# Side chains at a nanobody interface

Our target is a nucleotidyltransferase domain-containing protein from Lachnospiraceae.

Target sequence: MKSKNNILELIKEQISLFDPFESAYLFGSAINPNLIHHDIDILIIYTKYSQEIEDSLKKVTEKLGETIDLPIDLTALSIREEQDTAFLEKIEPHYLKIK

Starting nanobody, numbered sequentially rather than by an antibody scheme: QVQLVESGGGLVQPGRSLRLSCAASGYDISGDKLAWYRQAPGKQRELVASITAGGLTNYADSVKGRFTISRDNGKNTVYLQMNSLKPEDTAVYYCNVVDEDYWGQGTQVTVSS

Predicted structure:
């Protein structure tokens, strides 16, 4: 059963995967229990790109994909990129905060 | 001196393709996340596509399936292949080394019949 409450709870069981990032949000079809969703949309905001951030992003995709058994579609932005695009503001209020 | 130089823009009909290039000099982009942004007159600059050093890509929803970002570190260059162009894609396109204050001058893409 892959309801939005169940998906967020599954993600939060692995919250340590998100330790390297400033914040993370679940958005897209996964937050609407009335929609069929084929992937899990996650927004990650980090401070500055680095090899550590790259490795951490790959780890999120791999580990959550295994647990949820659906593809993880990451949108990963630095703080500066998020400021330039206003991505989080554009998806408001249609997200759930992971961290 | 760090320079990013975009090329490949132009005037094209809807449904056609363009390939943008951004060549960097004075800076090795191999370890950086690279991005294409666009800005239409009177609109906010928006992220079009990005690619990490490890090859992880992101795309704006409006361009998914039509645009492809790629990089050639040997040529110190990032590309944007733009297929199935629409009038809404009309903008100045900029390349950027993410998290650095390195931007190109921009290249105009105009999609009009």
């Amino acid at each position: 059963m892959k309801s939005k409450n169940n998906i967020l709870e599954l993600i939060k069981e692995q919250i340590s995967l998100f330790d390297p990032f400033e914040s993370a949000y679940l958005f897209g079809s996964a937050i609407n229990p009335n929609l069929i969703h084929h992937d899990i949309d996650i927004l990650i905001i980090y401070t500055k790109y680095s090899q550590e951030i790259e490795d951490s992003l790959k780890k999120v995709t791999e580990k959550l994909g295994e647990t949820i058994d659906l593809p993880i579609d990451l949108t990963a932005l630095s703080i500066r990129e998020e400021q330039d695009t206003a991505f989080l503001e554009k998806i408001e209020p249609h997200y759930l905060k992971i961290k | 001196q760090v320079q990013l130089v975009e090329s490949g823009g132009g005037l094209v009909q809807p449904g056609r393709s363009l390939r943008l290039s951004c060549a960097a000099s004075g800076y090795d982009i191999s370890g950086d996340k690279l991005a294409w942004y666009r800005q239409a007159p009177g609109k906010q600059r928006e992220l079009v596509a990005s690619i990490t050093a490890g090859g992880l890509t992101n795309y704006a929803d409006s361009v998914k399936g039509r645009f492809t970002i790629s990089r050639d570190n040997g040529k110190n260059t990032v590309y944007l292949q733009m297929n199935s162009l629409k009038p809404e894609d009309t903008a100045v396109y900029y390349c950027n080394v993410v998290d650095e204050d390195y931007w190109g001058q921009g290249t105009q893409v105009t999609v009009s019949s």

Nothing here is measured: every structure and every outcome is a computed prediction.

## 1. A53S, N58Y and D99E

We begin with A53S, N58Y and D99E, and predicted affinity improves greatly over the starting design. In the binder's CDR2, N58 only grazes the target's L74–A76 strand, whereas Y58 lays its ring against target T75, L77, T85 and F87, a largely nonpolar surface. S53 adds a side-chain hydrogen bond to target Y49, and E99, in CDR3, extends its packing from target K48 to Y49.

The pose also shifts. Binder G54 gains a backbone hydrogen bond to target E54, binder L56 moves from target L57 to L74, and binder K64 loses its salt bridge to target D73. We cannot divide the credit, but all three substitutions enter the template, our best design so far.

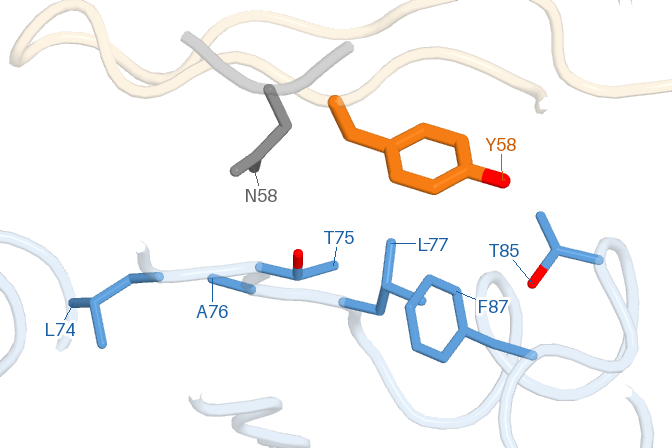
N58Y near target T75, L77, T85 and F87, with the old side chain gray, the new one orange and the target blue. Dashes in these pictures mark polar contacts in a single prediction; the text follows the consensus of the predictions, so the two can differ.

## 2. Y58T

Y58T appears to impair predicted binding severely. The tyrosine rests on target T75, L77, T85 and F87; with threonine, no reliable pose emerges. Because this substitution comes alone, we can infer that position 58 matters, probably because a short side chain cannot cover that surface. We keep the template.

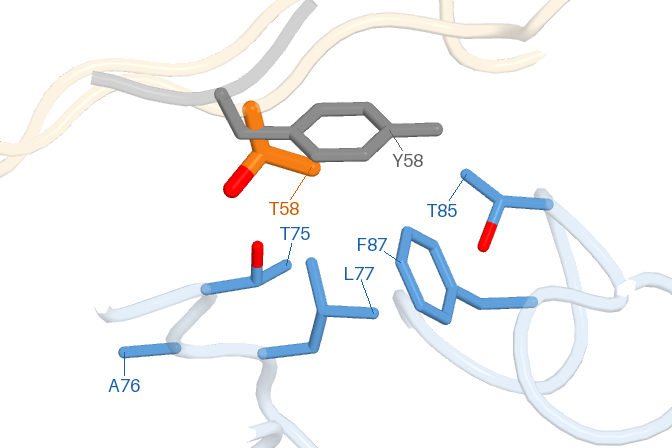
Y58T beside target T75, L77, T85 and F87.

## 3. G31D, S53P and E99D

With G31D, S53P and E99D in place, the binder is predicted to bind about as well as the template. Position 31, in CDR1, stays marginal. P53 still packs against target Y49 but gives up serine's hydrogen bonds, while D99 preserves glutamate's contacts. Binder T52 loses its hydrogen bond to target E54, and binder S50 and N96 gain bonds to target E81 and R80. Perhaps these changes offset one another. The template stands.

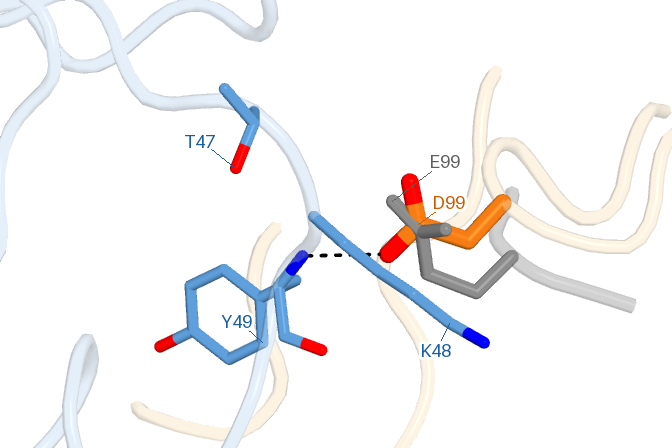
E99D beside target T47, K48 and Y49.

## 4. T52S and G54Q

The mutant with T52S and G54Q, both in CDR2, has sharply reduced predicted affinity. Yet S52 keeps threonine's contacts with target Y49 and E54, and Q54 retains the backbone hydrogen bond to target E54 while adding packing there. So the contacts do not explain the loss. The loop may depend on glycine's flexibility or threonine's methyl group. Neither substitution is kept.

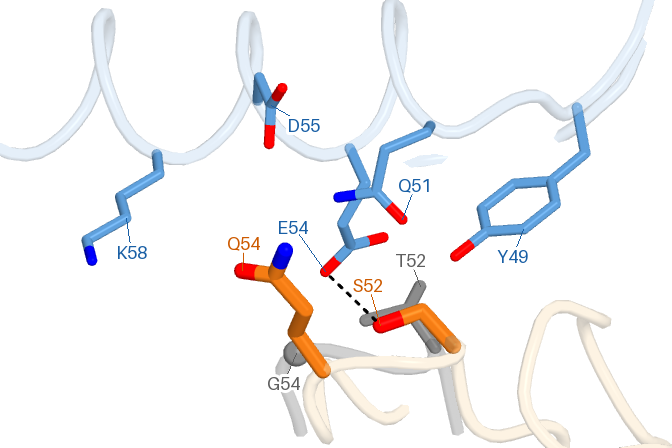
G54Q and T52S near target Y49, Q51, E54 and K58.

## 5. S50D, S53H and L56Q

Modelling suggests that, with S50D, S53H and L56Q, the binder loses much of its affinity. No dependable pose remains, so we reason from the template. D50 would put a negative charge near target E81, H53 would replace a small hydrogen-bonding partner of target Y49 with a ring, and Q56 would present a polar amide to target L74. Any of these could hurt, and we keep none.

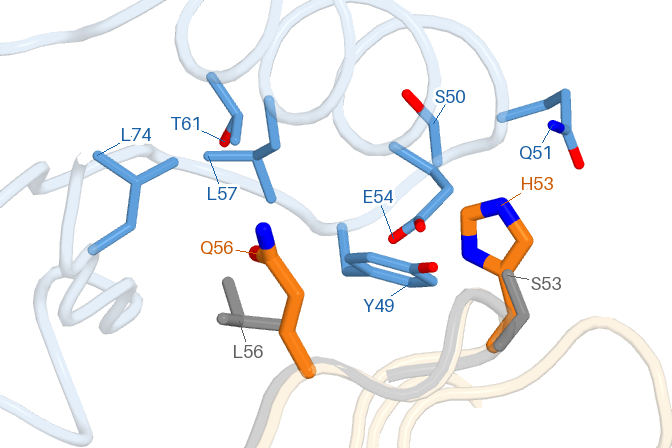
S53H and L56Q, overlaid on the template's pose, near target Y49, E54, L57 and L74.

## 6. G54S and E99Y

For G54S with E99Y, predicted affinity falls far below the template's. The model cannot place this mutant with confidence. Serine adds a side chain where the binder's backbone meets target E54, and tyrosine removes a negative charge beside target K48. Both are plausible costs, but we cannot separate them. The template is unchanged.

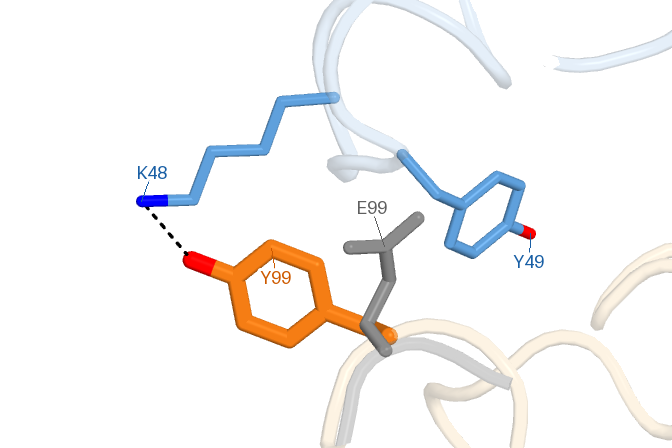
E99Y beside target K48 and Y49.

## 7. G31S and L56R

G31S and L56R together appear to weaken predicted binding greatly. S31, like the glycine, only brushes target Y49. R56 trades leucine's contact with target L74 for one with L57, and binder G54 loses its backbone hydrogen bond to target E54. A charged side chain may sit poorly among these leucines and disturb the loop, though the arginine is not tested alone. We set both aside.

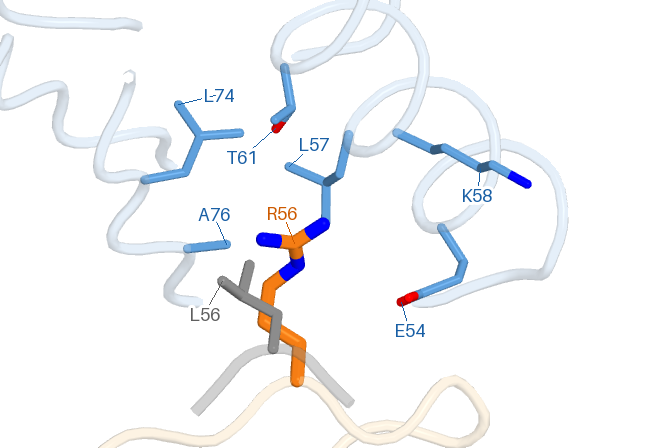
L56R among target E54, L57, K58, T61 and L74.

## 8. K33R and E99Y

With K33R and E99Y in place, we expect much weaker binding. Look at what K33, in CDR1, does in the template: it hydrogen-bonds to target Y46 and the backbone of A76, packs against Y49, and forms a salt bridge with E81. Arginine keeps the charge, but its broad tip may not fit that arrangement. We have no trustworthy pose to check, and E99Y could also be responsible. The template stays.

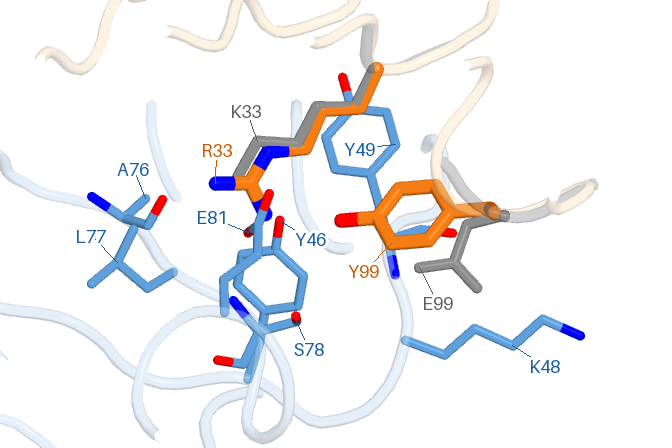
K33R and E99Y, overlaid on the template's pose, near target Y46, K48, Y49, A76 and E81.

## 9. G54L

G54L is predicted to be a strongly affinity-reducing change. The glycine hydrogen-bonds to target E54 through its backbone, and the leucine mutant finds no convincing pose. This time position 54 is isolated. We can infer that a side chain either crowds the target's helix or disfavors a loop shape that glycine adopts easily. Glycine stays.

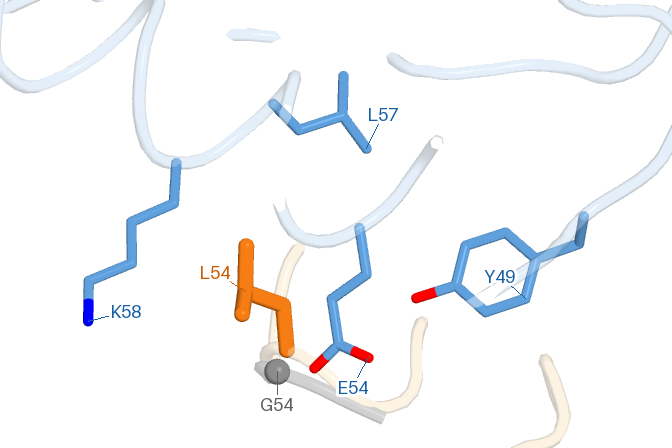
G54L near target Y49, E54, L57 and K58.

## 10. G31D, G54K and Y58K

Modelling suggests a large loss of affinity upon G31D, G54K and Y58K. The pose becomes uncertain. This mutant gives up both the glycine facing target E54 and the ring lying on target L77 and F87, and replacing either alone is already costly in the predictions. We therefore learn little about D31, and we keep the template.

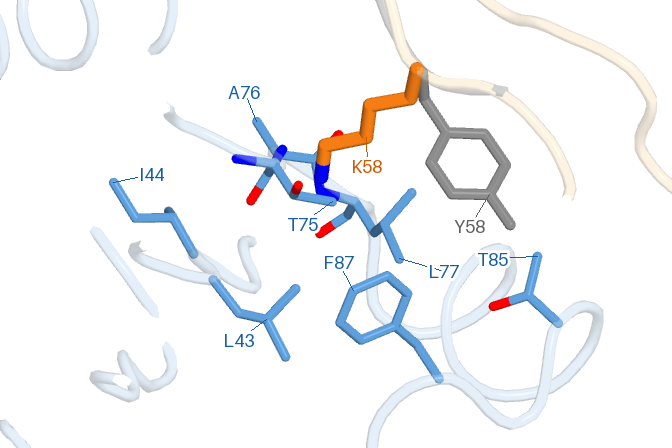
Y58K, overlaid on the template's pose, near target T75, L77, T85 and F87.

## 11. G31I and G54A

G31I with G54A gives a decline in predicted affinity, though not a drastic one. I31 remains at the fringe of target Y49. A54 packs against target E54 but loses the backbone hydrogen bond to it, while binder S50 gains one to target E81. Even a methyl group may be too much at position 54, although isoleucine could share the blame. Neither goes forward.

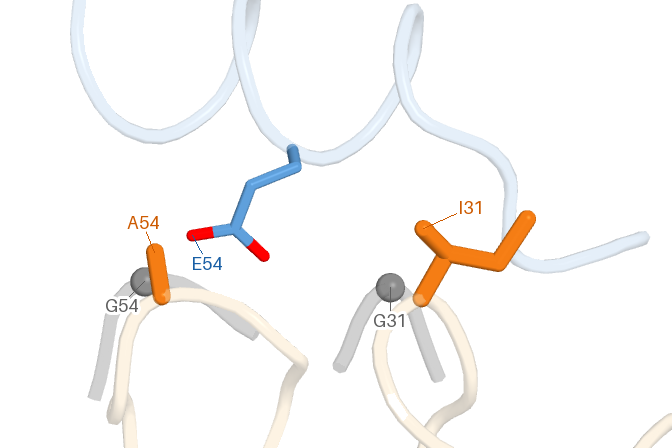
G54A and G31I, shown with target E54.

## 12. S53G, G54S and Y58W

S53G, G54S and Y58W appear to damage predicted binding heavily. Again we get no reliable pose. G53 lacks the hydroxyl that bonds to target Y49, S54 replaces the sensitive glycine, and W58 brings a larger ring to target L77 and F87. In that company, we cannot judge tryptophan itself. The template holds.

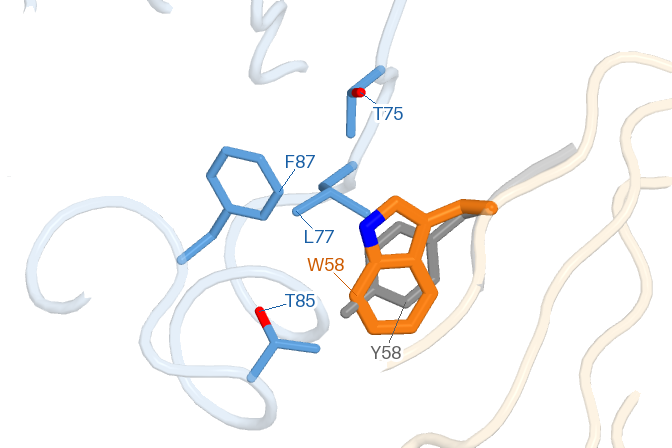
Y58W beside target T75, L77, T85 and F87.

## 13. G31D and S50A

With G31D and S50A in place, the binder is predicted to bind the target better. The contacts offer little explanation. D31 just reaches target Q51 as well as Y49, A50 gives up serine's faint contact with target E81, and binder Y58 stops packing on target T75. Perhaps aspartate suits the polar rim, or alanine removes a poorly satisfied hydroxyl. Neither is isolated, and both join the template.

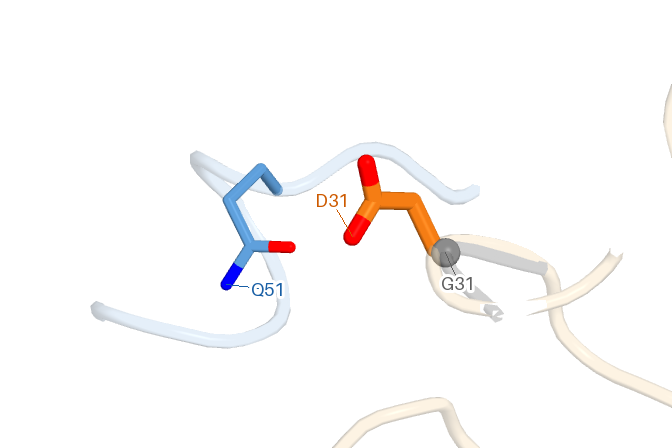
G31D beside target Q51.

## 14. G54K and Y58M

The mutant carrying G54K and Y58M has far lower predicted affinity than the updated template. No settled pose emerges. Lysine might seem a natural partner for target E54, but the template makes that contact through glycine's backbone. Methionine is nonpolar, yet lacks the flat ring that covers target L77, T85 and F87. Either substitution could be responsible, and we drop both.

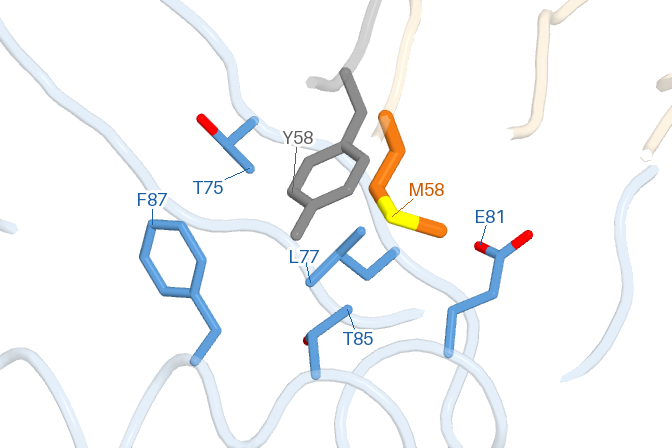
Y58M near target L77, E81, T85 and F87.

## 15. T52G and S53K

Modelling suggests that, upon T52G and S53K, affinity drops steeply. G52 loses threonine's hydrogen bond to target E54 and most of its contact with Y49. K53 keeps the backbone bond to target Y49, but its side chain bonds to Q51 instead. That exchange apparently does not repay the lost grip on Y49 and E54. We retain the template.

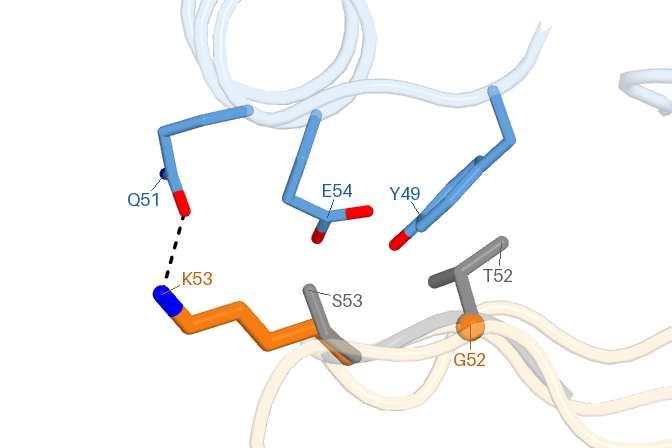
S53K and T52G near target Y49, Q51 and E54.

## 16. L56Y

L56Y brings an improvement in predicted affinity over the template. Leucine packs only against target L74. Tyrosine keeps that contact, extends to target E54 and L57, and hydrogen-bonds to T61 and the backbone of L57 and K58. Nearby, binder D31 and S53 now engage target Q51. This substitution comes alone, so it earns the credit, probably by pairing a nonpolar ring with a hydroxyl that reaches the helix. We carry it forward.

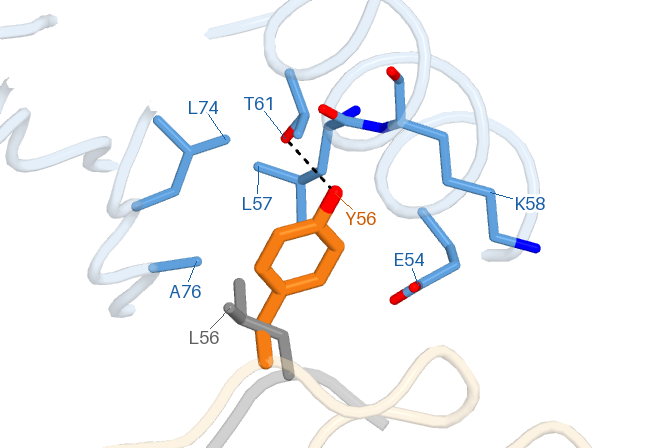
L56Y among target E54, L57, K58, T61 and L74.

## What the target asks of a binder

Our best design carries G31D, S50A, A53S, L56Y, N58Y and D99E. It has a confidently modelled interface and is predicted to bind far better than the starting nanobody.

Final sequence: QVQLVESGGGLVQPGRSLRLSCAASGYDISDDKLAWYRQAPGKQRELVAAITSGGYTYYADSVKGRFTISRDNGKNTVYLQMNSLKPEDTAVYYCNVVEEDYWGQGTQVTVSS

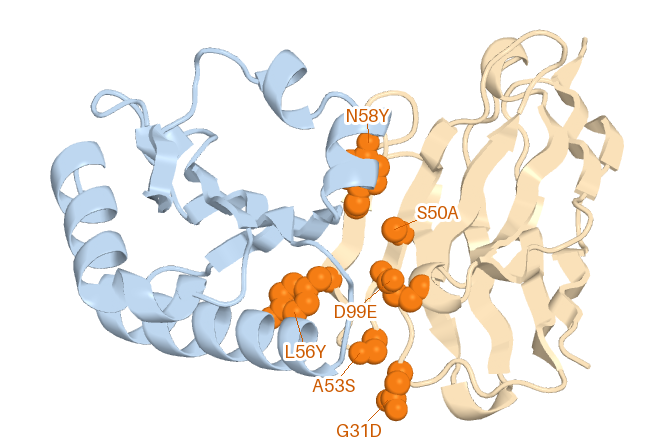
The final complex, with the target pale blue, the binder pale orange and the side chains that differ from the start as orange spheres.

So what do the predictions favor? Above all, they favor tyrosine at binder position 58, covering target L77, T85 and F87, tyrosine at 56, spanning the target's L74 strand and the E54–T61 stretch of helix, and glycine between them at 54, offering its backbone to target E54. Each is supported by a single-substitution mutant.

The remaining preferences are less certain. Binder K33 ties together target Y46, A76 and E81, with framework L47 packing on target E81 and T85. Small hydroxyl side chains, T52 and S53, serve target Y49, E54 and Q51, although proline at 53 is tolerated in one combination. An acidic residue at 99 suits target K48, and D31 and A50 are favored as a pair.

The predictions argue against any of the side chains tried at binder position 54 and against shrinking 58. More tentatively, they disfavor glutamine or arginine at 56, arginine at 33, aspartate at 50, stripping the side chain from 52, and tyrosine at 99. What they reward is flat rings on the target's nonpolar surfaces, with compact polar groups and an unobstructed backbone alongside.